# Minibinder variants against an anti-anti-sigma factor

The target was an anti-anti-sigma factor from Neisseriales, possibly a single domain of it.

Target sequence: MPLSYQLHDTEASIHIRGHFNFSLHTDFHAACRAILASSKVHCLEINLQDADYLDSSALGMLLVLREQALPRDIRLLITNARPALRQVLAIAHFEKFFHID

Starting binder: SIEEVVEKIRKEYEEAKKEHDEAKKNGASKEELKEIIKRFKEKSKKIVMKVKNNVSEDDYLALVHLVMGELHHLEQADGLEYDSTFLRMLVN

Predicted structure:
Amino acid sequence: MPLSYQLHDTEASIHIRGHFNFSLHTDFHAACRAILASSKVHCLEINLQDADYLDSSALGMLLVLREQALPRDIRLLITNARPALRQVLAIAHFEKFFHID
Amino acid sequence: SIEEVVEKIRKEYEEAKKEHDEAKKNGASKEELKEIIKRFKEKSKKIVMKVKNNVSEDDYLALVHLVMGELHHLEQADGLEYDSTFLRMLVN
């Protein structure tokens, strides 16, 4: 599955596998809607352990997610990004928007 | 089709990036570079707004995602700070 998500109490995670691009928009939006419907969530992780590609559409998805999370004081993380994707995120200055582990 | 709209948005970005890269190489001022970005915003807004009522809400949001990611690339190249005003305008 190219995208899955888990929601447990105050924590949620979205797992991206393979190409994080425009083709995931339906699944990404559905995951975000489900997670943000919970009033308990205060921490949302984007796990990129199995992601090998990230493009402009994915960056836009993450930016829109941040706009939705900010009024709720949800802590946003990007985790386990491989070196190539960490560099893409660094060039885009995503450390301003997400805590990158 | 949504694929045609996506390709149109991507083409507008490629043209804006090419124009921006060439202007920067030729010593363009900050105002000139911002004007290139402003034109991309205007063109991309027209494209997505034209189809807003003819596509699903999820598909419209996907187009907005694409535009915002492309805009972010252009703005970071100039060191511009992120401003959510354009996103809010697209989703209202």

Every structure and binding outcome here was computed, not measured.

1. The binder swap p.His65Val replaced a helix 3 histidine that lay against target Gly60, Met61 and Val64. It seemed to leave predicted affinity about where it was. Valine kept those contacts and added target Ser57, but hydrogen bonds elsewhere to target His25 and His29 disappeared, perhaps offsetting any gain. The starting binder remained the template, meaning the best design so far.

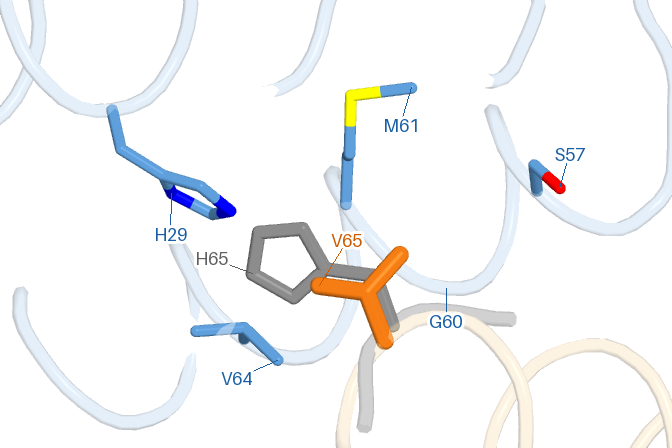
The p.His65Val swap (old side chain gray, new orange) with target His29, Ser57, Gly60, Met61 and Val64 (blue). Throughout, dashed lines are the polar contacts of just the one model drawn; some don't hold up in repeat predictions, and the text doesn't count them.

2. In helix 3, p.Gly69Tyr changed a glycine that grazed target Ser56, Leu59 and Gly60. Predicted effect: affinity-reducing. The variant could not be placed reliably, so its contacts were unknown; the ring probably lacked room so close to the target helix.

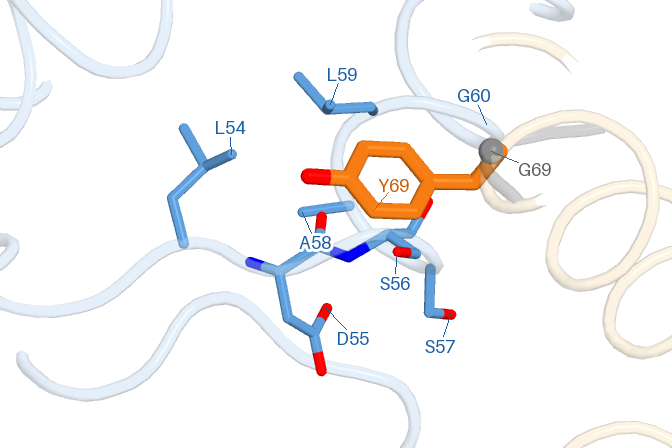
The p.Gly69Tyr variant laid onto the template's pose, with target Ser56, Leu59 and Gly60.

3. This variant paired p.Ile2Leu in helix 1, at target Phe22, with p.Gln76Val in helix 3, at target Ala92 and His93. Carrying both, the binder was predicted to bind far better, and it became the template. Leu2 still met target Phe22, and Val76 kept target His93. Binder Leu63 also reached Phe22, and binder His65 hydrogen-bonded to target His29. Better nonpolar fit may have helped, but neither swap was tested alone.

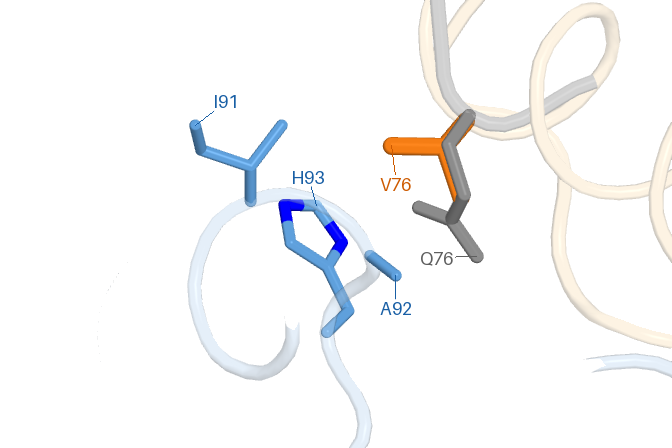
The p.Gln76Val swap with target Ile91, Ala92 and His93.

4. The swap p.Glu81Leu removed a loop glutamate that formed a salt bridge with target Lys96. When it was introduced into the template, modelled binding declined sharply. Leucine found no lasting partner, suggesting that the charge pair mattered.

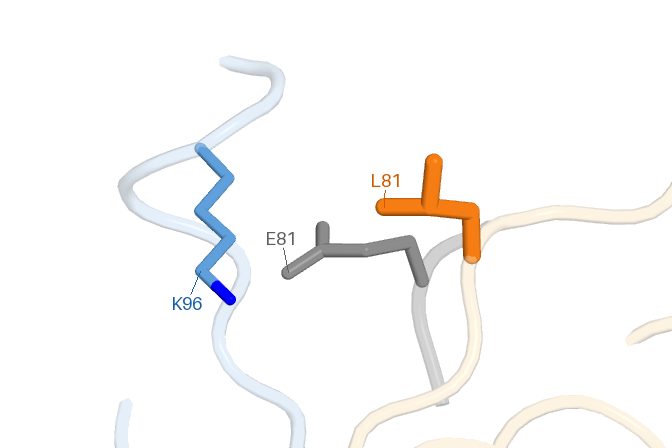
The p.Glu81Leu swap with target Lys96.

5. In helix 4, p.Leu87Ile altered a leucine resting on target Val64 and Glu67. It left the binder's predicted hold much looser than the template's. Isoleucine lost both contacts, and the binder's loop let go of target Lys96 and Phe97, although binder Met68 gained packing. Branching nearer the backbone probably spoiled the fit.

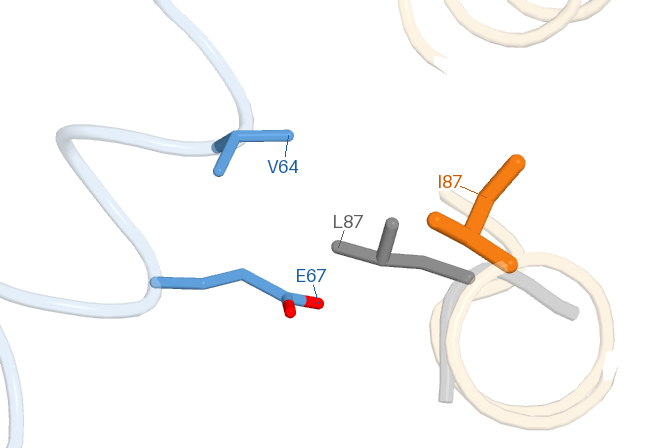
The p.Leu87Ile swap with target Val64 and Glu67.

6. Here p.His65Phe accompanied p.Glu81Trp. His65 had hydrogen-bonded to target His29 and touched target Gly60, Met61 and Val64, while Glu81 had paired with target Lys96. The swaps appeared to leave computed affinity far lower. Phe65 traded target His29 for His25, and Trp81 leaned on target His93 and Lys96. The new packing apparently could not replace the polar links, though neither swap could be blamed individually.

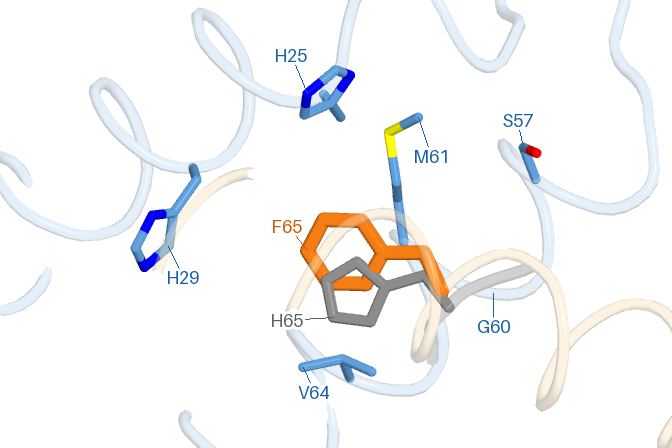
The p.His65Phe swap with target His25, His29, Gly60, Met61 and Val64.

7. The loop swap p.Tyr82Leu, at target Phe97, came with p.Arg88Leu in helix 4, where arginine formed a salt bridge with target Glu67. Predicted effect: strongly affinity-reducing. Leu82 touched Glu67 instead of Phe97, and Leu88 made no stable contact. Losing the aromatic packing, the charge pair or both could have been responsible.

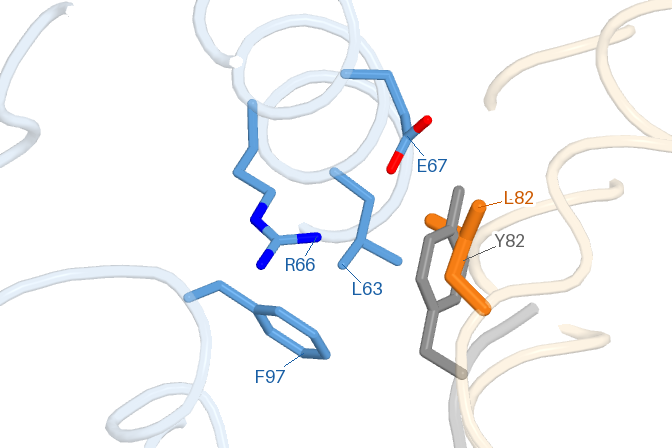
The p.Tyr82Leu swap with target Leu63, Arg66, Glu67 and Phe97.

8. In helix 3, p.Leu66Phe enlarged a residue lying against target Ser57. Carrying it, the binder was expected to bind far worse than the template. Phenylalanine still met Ser57, but binder His65 switched from target His29 to His25, and binder Asp59 lost its bond to His25. The ring may have nudged the helix out of position.

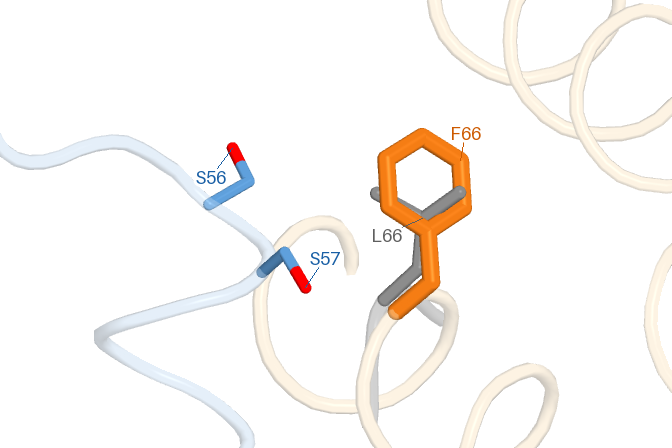
The p.Leu66Phe swap with target Ser56 and Ser57.

9. The swap p.His73Leu replaced a helix 3 histidine that hydrogen-bonded to target Ser56 and touched target Leu59. Once it was introduced, predicted binding improved, and the swap was carried forward. Leucine kept only the Leu59 contact, which suggested that nonpolar packing was worth more here than the hydrogen bond.

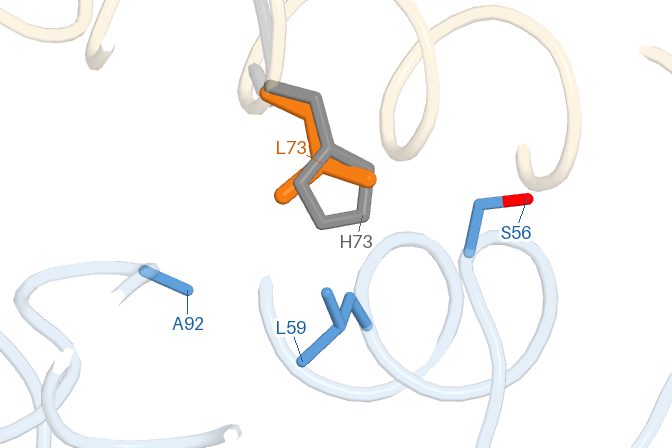
The p.His73Leu swap with target Ser56, Leu59 and Ala92.

10. In helix 3, p.Ala62Gly removed a methyl group that sat against target Phe22 and His25. It left the modelled hold tighter, and this variant became the template. Glycine only brushed target Phe22, His25 and His29. The contacts did not explain the gain, particularly as glycine usually destabilizes helices.

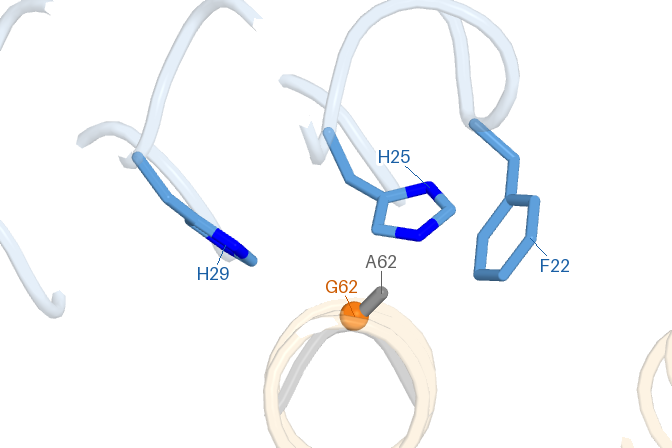
The p.Ala62Gly swap with target Phe22, His25 and His29.

11. The swap p.Tyr82Met changed the loop tyrosine, which now touched target Leu63, Glu67 and Phe97 and hydrogen-bonded to Glu67. Predicted affinity seemed to stay about level, and the template was retained. Methionine kept the packing against Leu63 and Glu67, so a long, flexible side chain could apparently stand in for the ring.

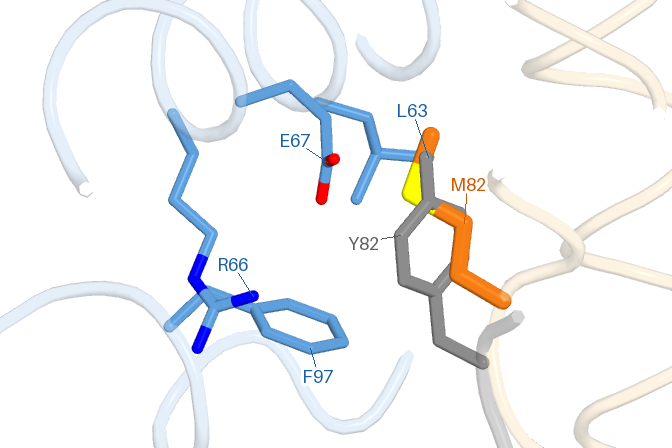
The p.Tyr82Met swap with target Leu63, Arg66, Glu67 and Phe97.

12. This variant combined p.Leu66Ser, at target Ser57, with p.Glu81Gln, at the salt bridge to target Lys96. Computed effect: affinity-reducing. Ser66 hydrogen-bonded to target Ser57, Gln81 had no settled partner, and binder Arg10 lost its salt bridge to target Asp55. Losing the charge at 81 was a plausible cause, as in variant 4, but the serine could have contributed.

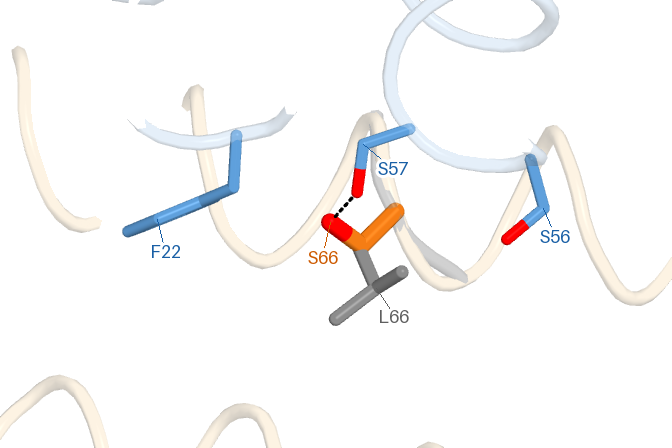
The p.Leu66Ser swap with target Phe22, Ser56 and Ser57.

13. In helix 3, p.His72Met replaced a histidine that nestled among target Leu63, Ala92 and Phe97 and hydrogen-bonded to the Ala92 backbone. With it, the binder was predicted to bind far worse than the template. Methionine kept the packing and added target Phe94, so the missing hydrogen bond was the likely cost.

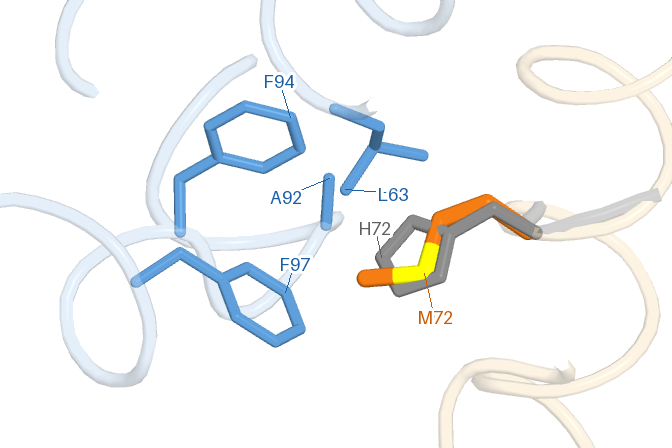
The p.His72Met swap with target Leu63, Ala92, Phe94 and Phe97.

14. The swap p.His72Leu exchanged the same histidine, with its bond to target Ala92, for a branched side chain. When it entered the template, modelled binding declined. Leucine touched target Leu63, Phe94 and Phe97 but could not bond to the backbone, again suggesting that packing alone was insufficient.

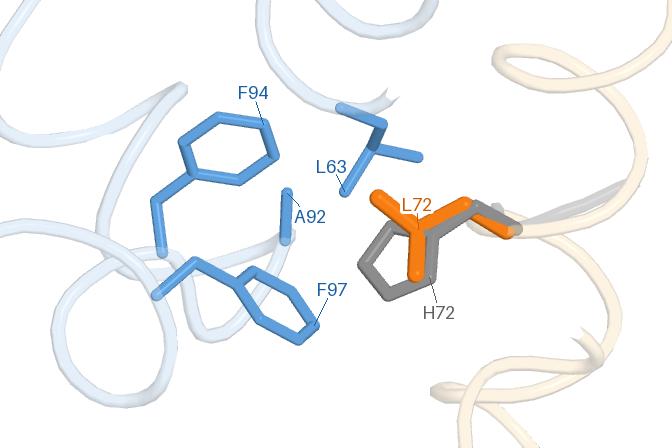
The p.His72Leu swap with target Leu63, Ala92, Phe94 and Phe97.

15. With p.His72Gln, an amide took that histidine's place beside target Leu63, Ala92 and Phe97. It left the predicted hold about as it was, and the template kept histidine. Glutamine preserved the bond to the Ala92 backbone and touched Leu63 and Phe97, supporting the idea that this position needed a hydrogen-bond donor.

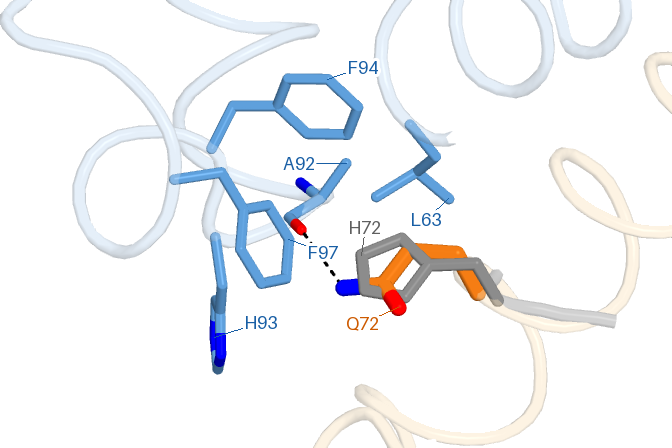
The p.His72Gln swap with target Leu63, Ala92 and Phe97.

16. The swap p.His65Asp put an acid where histidine had bonded to target His29 and touched target Gly60, Met61 and Val64. It appeared to leave predicted affinity higher and joined the template. Aspartate kept all these partners except Val64. Binder Ser84 replaced Tyr82 in hydrogen-bonding to target Glu67, while contacts with target Asp55 and Ser57 lapsed. A short carboxylate may have suited His29 better, although the shifts elsewhere could also have mattered.

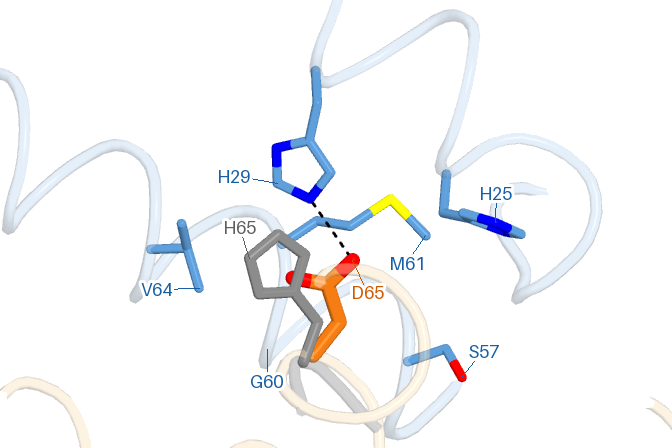
The p.His65Asp swap with target His29, Gly60, Met61 and Val64.

17. Here p.Asp58Phe in helix 3 came with p.Val91Leu in helix 4. Asp58 had formed a salt bridge with target Arg33, whereas Val91 had no regular contact. Predicted effect: roughly affinity-neutral, so neither was kept. Phe58 spread over target Thr26, His29, Ala30 and Arg33, and Leu91 reached target Glu67. Binder Glu57 took over the salt bridge, perhaps cushioning the change.

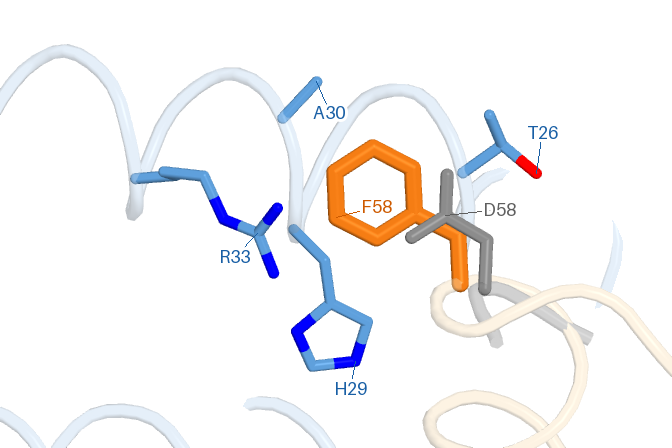
The p.Asp58Phe swap with target Thr26, His29, Ala30 and Arg33.

18. In helix 3, p.Asp58Gln and p.Leu63Val changed the binder's partners for target Arg33 and Phe22, respectively. Carrying both, the binder was predicted to bind much like the template, which stayed in place. Both new side chains merely skimmed the target, suggesting that the original contacts contributed little.

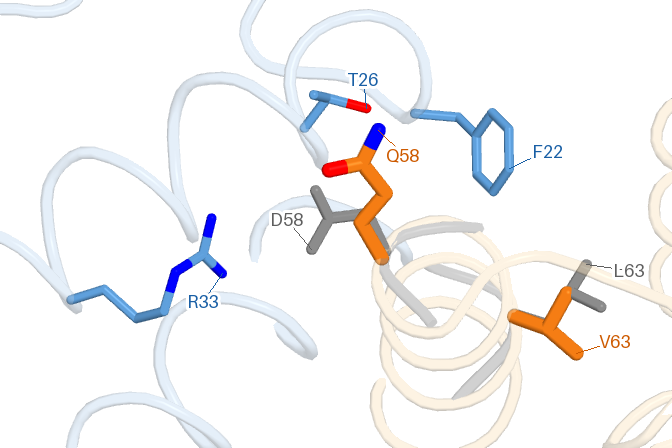
The p.Asp58Gln and p.Leu63Val swaps with target Phe22, Thr26 and Arg33.

The best design was variant 16, carrying p.Ile2Leu, p.Ala62Gly, p.His65Asp, p.His73Leu and p.Gln76Val. It was predicted to bind far better than the starting binder, with a confidently modelled interface.

Final binder: SLEEVVEKIRKEYEEAKKEHDEAKKNGASKEELKEIIKRFKEKSKKIVMKVKNNVSEDDYLGLVDLVMGELHLLEVADGLEYDSTFLRMLVN

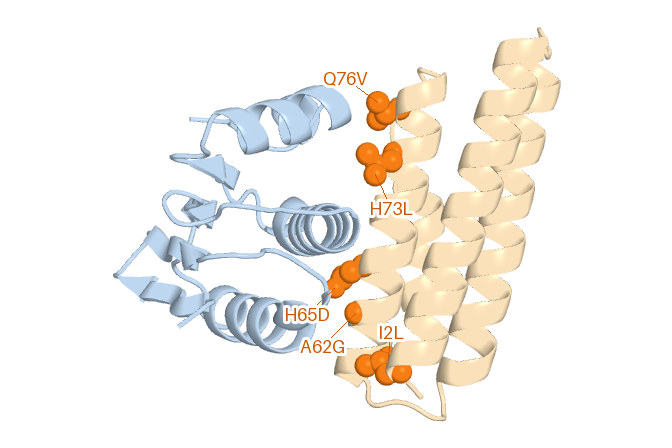
The final complex, with the target pale blue, the binder pale orange and side chains differing from the start as orange spheres.

Against this target, the predictions favored an interface carried by binder helix 3, with support from the following loop and helix 4. On helix 3 they favored a hydrogen-bond donor at 72, histidine or glutamine, for the backbone of target Ala92, along with aspartate at 65 for target His29, leucine at 73 for target Leu59, and glycine at 62. Binder Leu2 and Val76, facing target Phe22 and His93, were favored as a pair. Helix 4 did best with leucine at 87 against target Val64 and Glu67. Binder Glu81 also appeared worth keeping, although its salt bridge was not among the final model's contacts. Positions 58 and 63 of the binder tolerated change, and 82 accepted methionine.

The predictions disfavored bulky rings at binder positions 66 and 69, purely nonpolar side chains at 72, isoleucine at 87, loss of the charge at 81, and replacing Tyr82 and Arg88 together with leucine.